Client: The target is a glutaredoxin domain-containing protein from the Terrabacteria group, and the binder is a 63-residue minibinder. Target sequence: MQLGPVITMFGRTRYCPDVTRARTRLAEHGLTWIEHDVEADPSAAERMRALTGRSNVPTLLIGEAVLVEPSVAAIDATLDAAGLLHDQGTARIEPS
The starting minibinder, which serves as the first parent sequence: MTAAERIIFTDATYVYFMYENDLMSDEEFLEPMALFEEIGANSPMLQELIKRFREYFERRRAQ
Which part of the target does it face?

Consultant: Mostly a helical surface, with P17, T20, R21, R23, T24, A27 and E28 on target helices, and T13, R14, Y15 and W33 on neighbouring loops. It is a mixed patch: positive arginines, small threonines, and the aromatic rings of Y15 and W33. The binder meets it with two helices. On helix 1, I7 touches target R23 and W33, I8 touches T24, D11 pairs with R23 and hydrogen-bonds to T20, and V15 rests on Y15. On helix 2, P32 and F36 lie against Y15, L35 against P17 and R21, and I39 against T24, while E38 forms a salt bridge with R21. All structures and effects here come from a prediction model, not from measurement, and real binding may differ.

Client: The first round has one mutation, I to V at position 7, on helix 1. It trims a side chain that sits between target R23 and W33. What happens?

Consultant: Predicted affinity increases by a large margin, so V7 enters the parent sequence. Valine keeps the contact with target R23 but gives up the one with W33. Elsewhere, binder A4 now meets target E28, Y14 meets T13, and L35 adds T20. A plausible inference is that the smaller side chain lets the two surfaces fit together more closely, at the price of one aromatic contact.

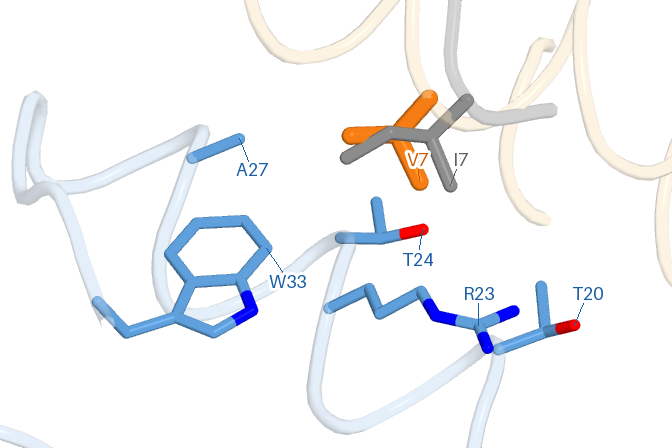
I to V at binder position 7, old side chain gray and new one orange, with target T20, R23, T24, A27 and W33 in blue. In every panel, a dashed line is a polar contact in that particular model; the discussion ignores those that don't recur across predictions.

Client: The next round combines A to P at position 4, Y to D at position 14, L to A at position 35 and F to W at position 36. Does the new parent sequence tolerate them?

Consultant: No, the set is expected to hurt badly, and the parent stays as it is. The model finds no placement it trusts, so there are no new contacts to read. In the parent, A4 touches target A27 and E28, Y14 touches T13, L35 reaches Y15, P17, T20 and R21, and F36 covers Y15 and T20. Cutting leucine to alanine removes much of the greasy surface at the most connected of these positions, which may contribute, but the four mutations cannot be separated.

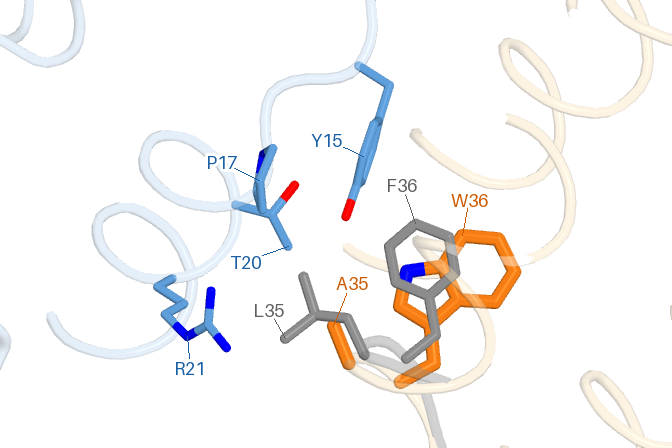
L to A at position 35 and F to W at position 36, laid onto the earlier design's pose, with target Y15, P17, T20 and R21.

Client: Now A to V at position 3, I to F at position 8, Y to L at position 14 and F to L at position 36. These mostly exchange one hydrophobic side chain for another. Is that gentler?

Consultant: Predicted binding is far weaker, and nothing is carried forward. Again the model gives no dependable pose. Before the change, A3 only grazes target A27, I8 sits on T24, Y14 on T13, and F36 on Y15 and T20. Two aromatic rings are lost and one is added at position 8, so the shape of the binding face changes in several places at once. Which change matters most is unknown.

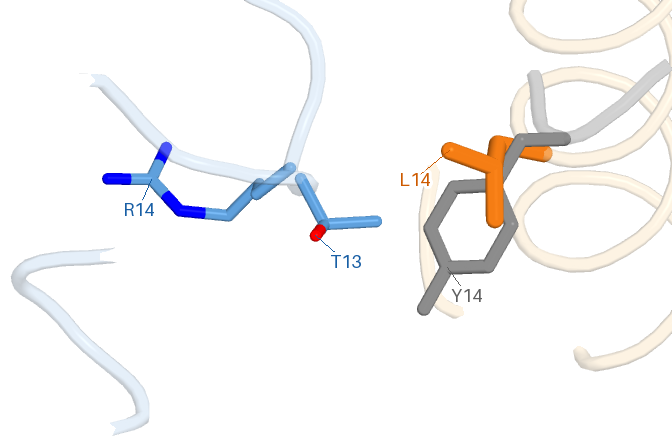
Y to L at position 14, laid onto the earlier design's pose, with target T13 and R14.

Client: This round has A to F at position 3, A to G at position 4, D to E at position 11 and L to V at position 35. Aspartate to glutamate keeps the negative charge. Does that preserve the interface?

Consultant: Only locally; overall, the set is expected to hurt severely, and the parent is unchanged. E11 keeps the hydrogen bond to target T20 and the salt bridge to R23, and F3 gains contact with A27 and W33. Against that, G4 loses E28 and nearly all of A27, while V35 loses P17 and T20 and keeps only a faint touch on Y15 and R21. The unmutated I8 and V15 also lose their contacts with T24 and Y15. Less hydrophobic surface at position 35 may be part of the reason, though the round does not isolate it.

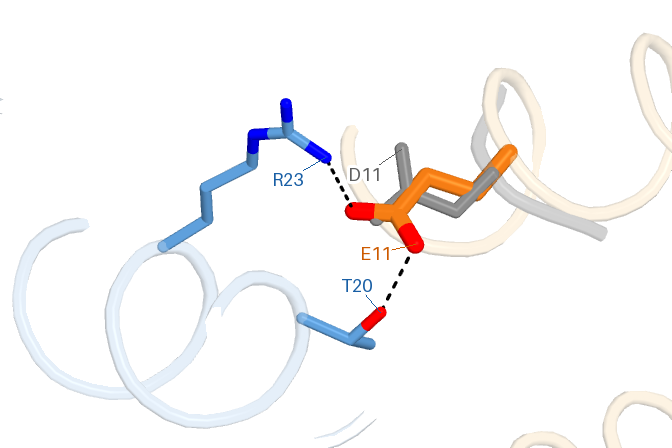
D to E at position 11, with target T20 and R23.

Client: Helix 2 takes all the changes next: P to F at position 32, L to F at position 35, F to L at position 36 and I to L at position 39. Does more aromatic bulk suit target Y15?

Consultant: Not in this combination: predicted affinity decreases sharply, and the parent remains. No reliable pose emerges. The parent's P32 rests on target Y15, L35 spans Y15, P17, T20 and R21, F36 covers Y15 and T20, and I39 lightly touches T20 and T24. Two added rings may simply be too large for the space between the helices and the target, but that is a guess about the set, not a verdict on any one mutation.

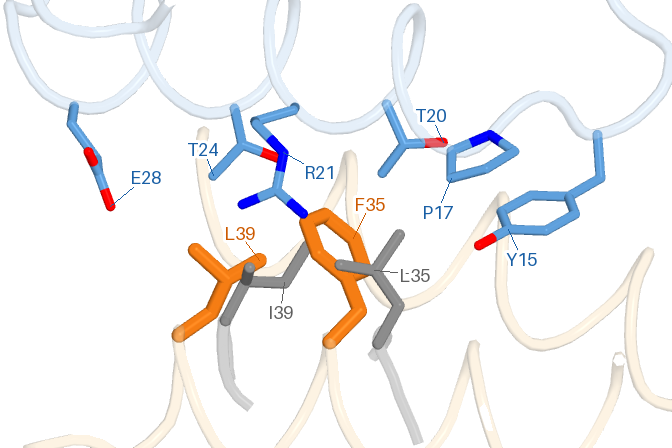
L to F at position 35 and I to L at position 39, with target Y15, P17, T20, R21, T24 and E28.

Client: Back to helix 1, with A to G at position 3, V to S at position 7, I to V at position 8 and Y to M at position 14. What does the model expect?

Consultant: Much weaker binding, so V7 and the other parent residues stay. The predicted placement is not trustworthy here either. V7 normally lies on target R23, I8 on T24 and Y14 on T13, while A3 is marginal. Serine is polar and smaller than valine, and glycine tends to loosen a helix, so both could plausibly cost something; the shared result cannot tell them apart.

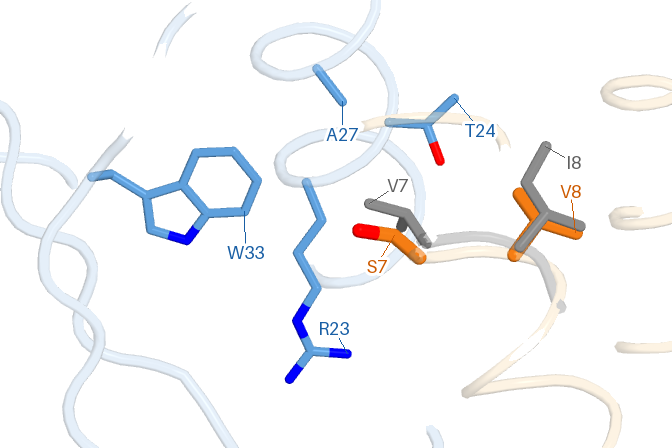
V to S at position 7 and I to V at position 8, laid onto the earlier design's pose, with target R23, T24, A27 and W33.

Client: The following round spans both helices: V to A at position 15, M to E at position 18, P to A at position 32 and I to L at position 39. Two side chains shrink beside target Y15, and one becomes charged. Does it pay?

Consultant: Predicted binding is stronger, by a clear margin, and all four mutations join the parent sequence. A15 and A32 still touch target Y15 despite their smaller size. M18 has no steady partner, whereas E18 lies against R14 and its side chain hydrogen-bonds to the backbone of Y15. L39 makes firmer contact with T24 than I39 does. D11 also reaches R23 more fully, and binder M24 and E28 now meet Y15. The negative charge near positive R14 is a likely contributor, but the gain belongs to the group.

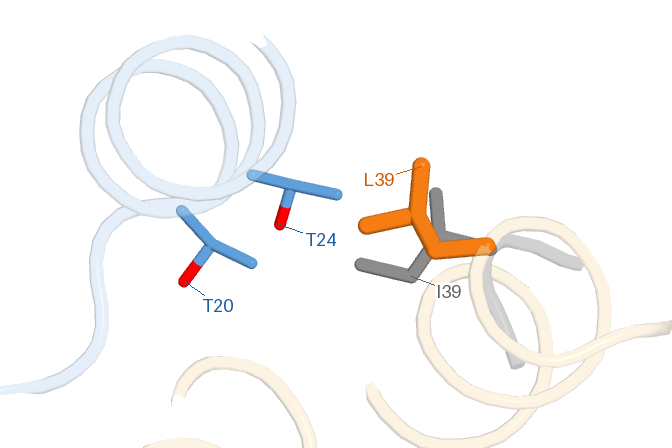
I to L at position 39, with target T20 and T24.

Client: Starting from that updated parent, the next set is A to F at position 4, E to Q at position 18, E to D at position 28 and L to I at position 39. How does it fare?

Consultant: It is expected to hurt a great deal, so none of it is kept. F4 swaps target A27 for T24 while holding on to target E28. Q18 retains both the R14 contact and the hydrogen bond to the Y15 backbone, and I39 stays on T24. D28 no longer reaches Y15, and L35 drops R21, although V7 picks up T24. These modest shifts do not explain so large a drop. The bulk of phenylalanine at position 4 is one possible cause, unproven here.

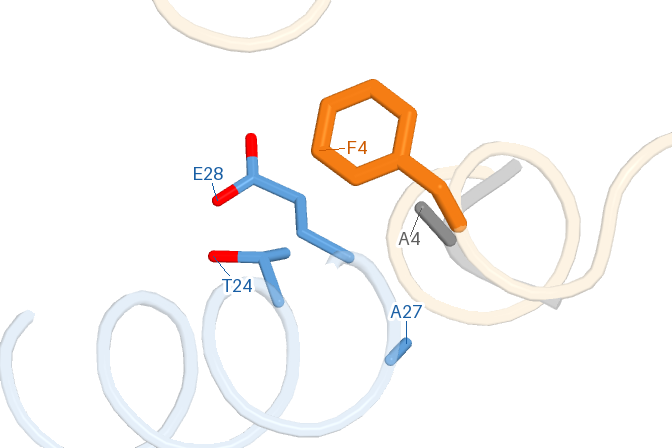
A to F at position 4, with target T24, A27 and E28.

Client: A single mutation now: E to K at position 18, reversing the charge that faces target R14. What is the effect?

Consultant: Predicted affinity decreases dramatically, and E18 stays. K18 has no steady contact, losing both R14 and the hydrogen bond to the Y15 backbone. Nearby, D11 lets go of R23, and A15 and binder E28 let go of Y15. Since this is the only change, the loss can be assigned to it. The probable reason is repulsion between two positive side chains, lysine and arginine.

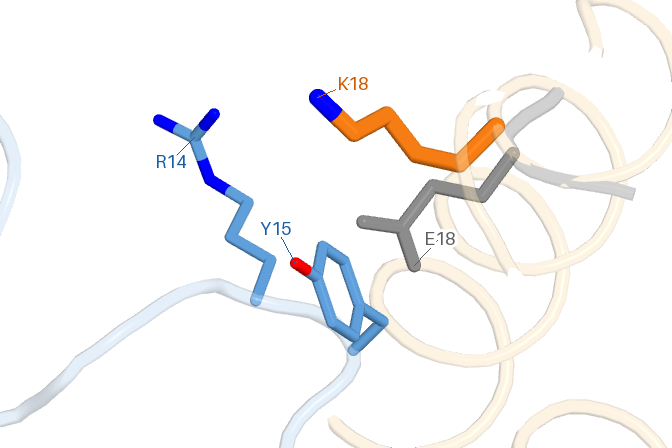
E to K at position 18, with target R14 and Y15.

Client: Next, T to S at position 2, in the loop before helix 1. Does this small polar swap matter?

Consultant: Hardly at all; predicted binding is about the same, and the parent keeps T2. Neither threonine nor serine has a steady contact with the target. The two are also chemically similar, so a flat result is unsurprising.

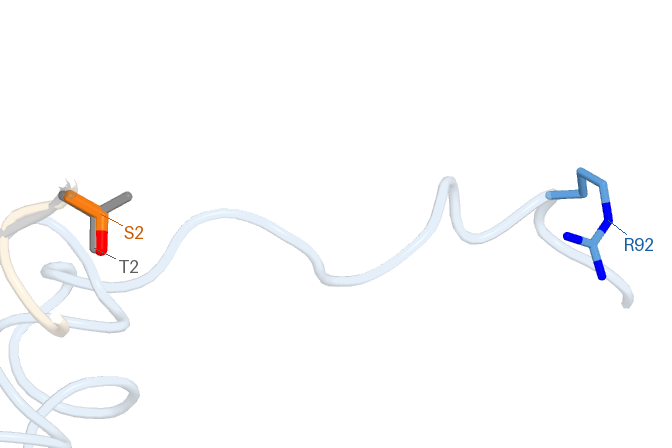
T to S at position 2, with target R92, the only target residue drawn.

Client: E to A at position 31, on helix 2, removes a negative charge near the edge of target Y15. Is the charge needed?

Consultant: Apparently not: the prediction is essentially level, and E31 remains in the parent. It only grazes target Y15, and A31 has no steady contact. L35 does lose Y15 and T20 in this model, yet the overall result does not move. The contacts leave that mismatch unexplained.

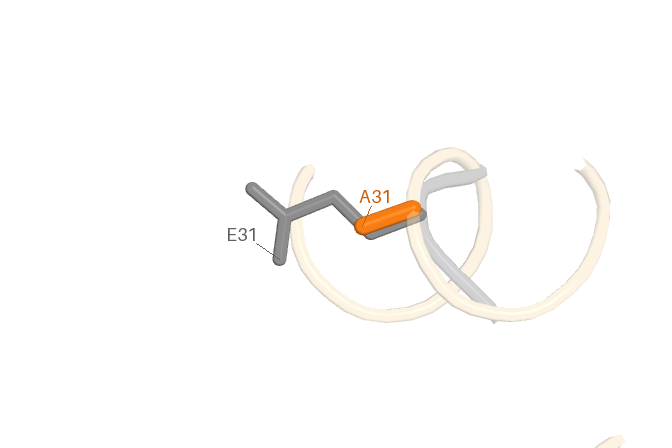
E to A at position 31, where no target residue is close enough to be drawn.

Client: Four mutations come together again: A to I at position 4, V to Y at position 7, E to Q at position 18 and E to I at position 28. Do larger side chains find more to hold?

Consultant: Some do, but predicted binding is much weaker, and the parent is retained. I4 still meets target A27 and E28, and I28 still meets Y15. Y7 gains A27 and W33 but abandons R23. Q18 only brushes R14 and Y15, D11 loses T20, and A15 loses Y15. The larger side chains may push the helix out of its place, though no single mutation can be blamed.

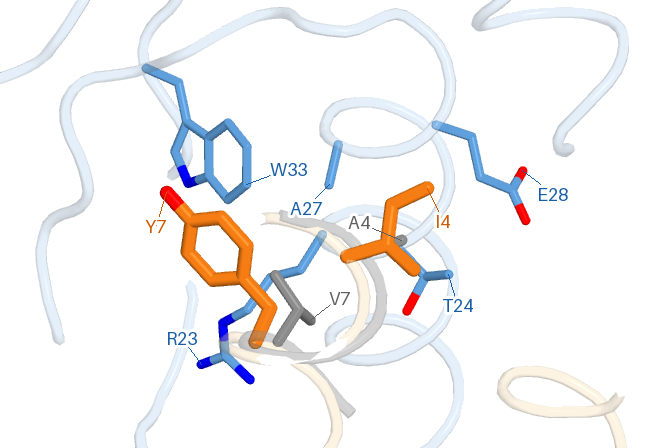
V to Y at position 7 and A to I at position 4, with target R23, T24, A27, E28 and W33.

Client: E to D at position 28 now appears alone. It shortens the side chain but keeps the charge. What changes?

Consultant: Very little in predicted affinity, so E28 stays in the parent. D28 is too short to keep the contact with target Y15, and L35 loses Y15 as well. Neither loss registers in the outcome. This also suggests that the same mutation is not the main cause of the steep drop in its earlier four-mutation round.

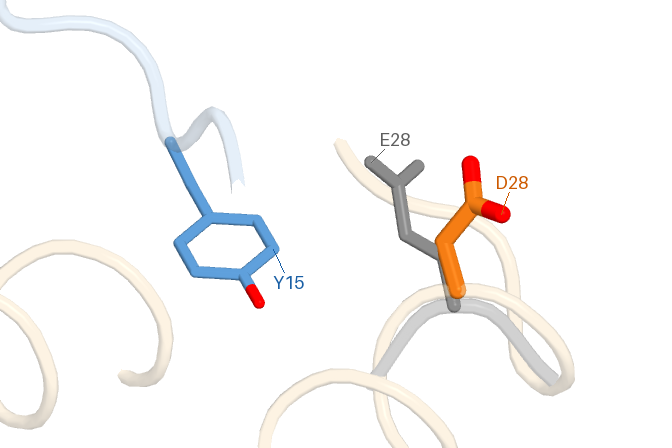
E to D at position 28, with target Y15.

Client: A to D at position 32 puts a charge where a small nonpolar side chain meets target Y15. Can the site absorb it?

Consultant: The model says no: this lone mutation is expected to hurt severely, and A32 is kept. D32 still touches Y15, but D11 loses R23, E18 loses R14, and binder E28 loses Y15. A likely reason is that a charged group is poorly suited to a spot packed against an aromatic ring.

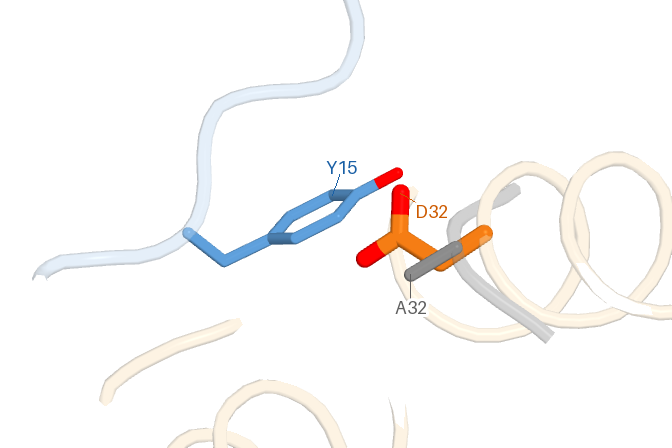
A to D at position 32, with target Y15.

Client: I to V at position 8 also comes alone this time, trimming the side chain on target T24. Is the lost bulk missed?

Consultant: Not noticeably. Predicted binding holds steady, and I8 stays in the parent. V8 only skims T24, where I8 makes a fuller contact. The two are both nonpolar and close in size, which probably explains the tolerance.

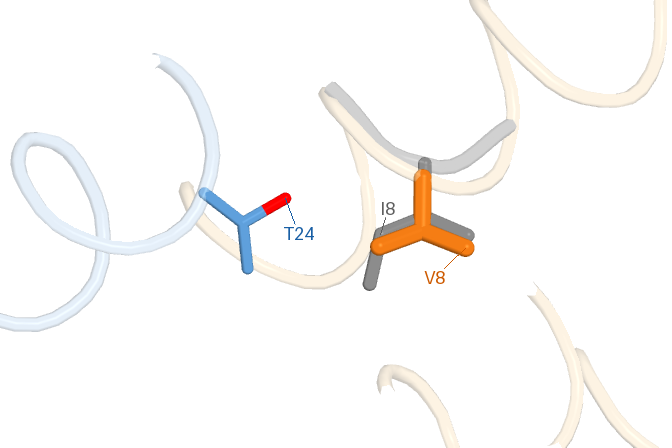
I to V at position 8, with target T24.

Client: One more set: T to S at position 2, Y to Q at position 14, Y to W at position 19 and G to A at position 40. What is the verdict?

Consultant: No meaningful change in predicted affinity, and the parent is left alone. Positions 2, 19 and 40 have no steady target contact before or after. Q14 keeps T13 but loses R14. E18 gains contact with the Y15 side, while D11 loses R23, and binder E28 and L35 lose Y15. Gains and losses may offset one another, but the contacts do not settle it.

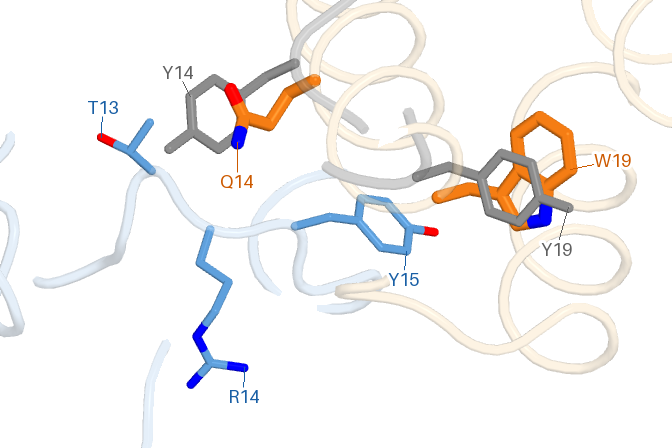
Y to Q at position 14 and Y to W at position 19, with target T13, R14 and Y15.

Client: So which design stands as the best?

Consultant: The parent carrying V7, A15, E18, A32 and L39, whose predicted binding is far stronger than that of the starting design, with a confident modelled interface. Best design: MTAAERVIFTDATYAYFEYENDLMSDEEFLEAMALFEELGANSPMLQELIKRFREYFERRRAQ

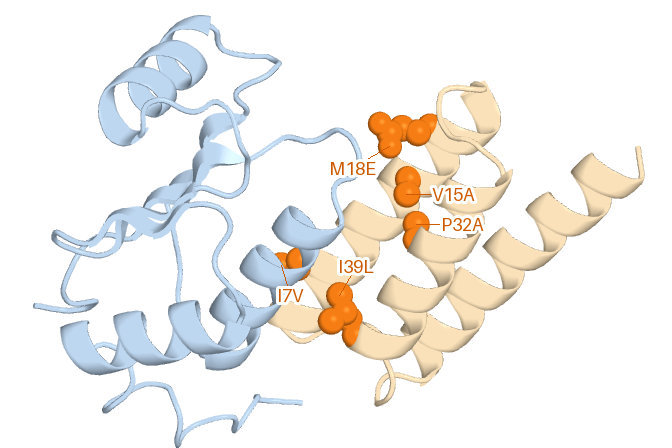
The whole complex, target pale blue and binder pale orange, with the side chains that differ from the start as orange spheres.

Client: What does this target want from a binder?

Consultant: The predictions favor two helices with a nonpolar core and well-placed negative charges. On helix 1, position 7 favors valine on target R23; serine and tyrosine appear only in losing sets. Position 8 accepts isoleucine or valine on T24. D11 serves T20 and R23, and glutamate keeps those contacts, though in a losing set. Position 18 most clearly wants a negative charge near R14: lysine alone is harmful, and glutamine appears only in losing sets.

Around Y15, small alanines at 15 and 32 belong to a winning set, and aspartate at 32 is harmful by itself. L35 and F36 supply broad nonpolar contact, and every round that replaces either one fares badly, always alongside other mutations. The same caution applies to A4, where proline, glycine, phenylalanine and isoleucine all sit in losing sets. At position 39, leucine on T24 is in the winning set but also in a losing one, so its own value is open. Positions 2, 28 and 31 tolerate the small changes tried alone.

The predictions therefore favor keeping the nonpolar centre, matching the arginines with negative charge, and avoiding positive charge at 18, a charge at 32, and several simultaneous changes to the core.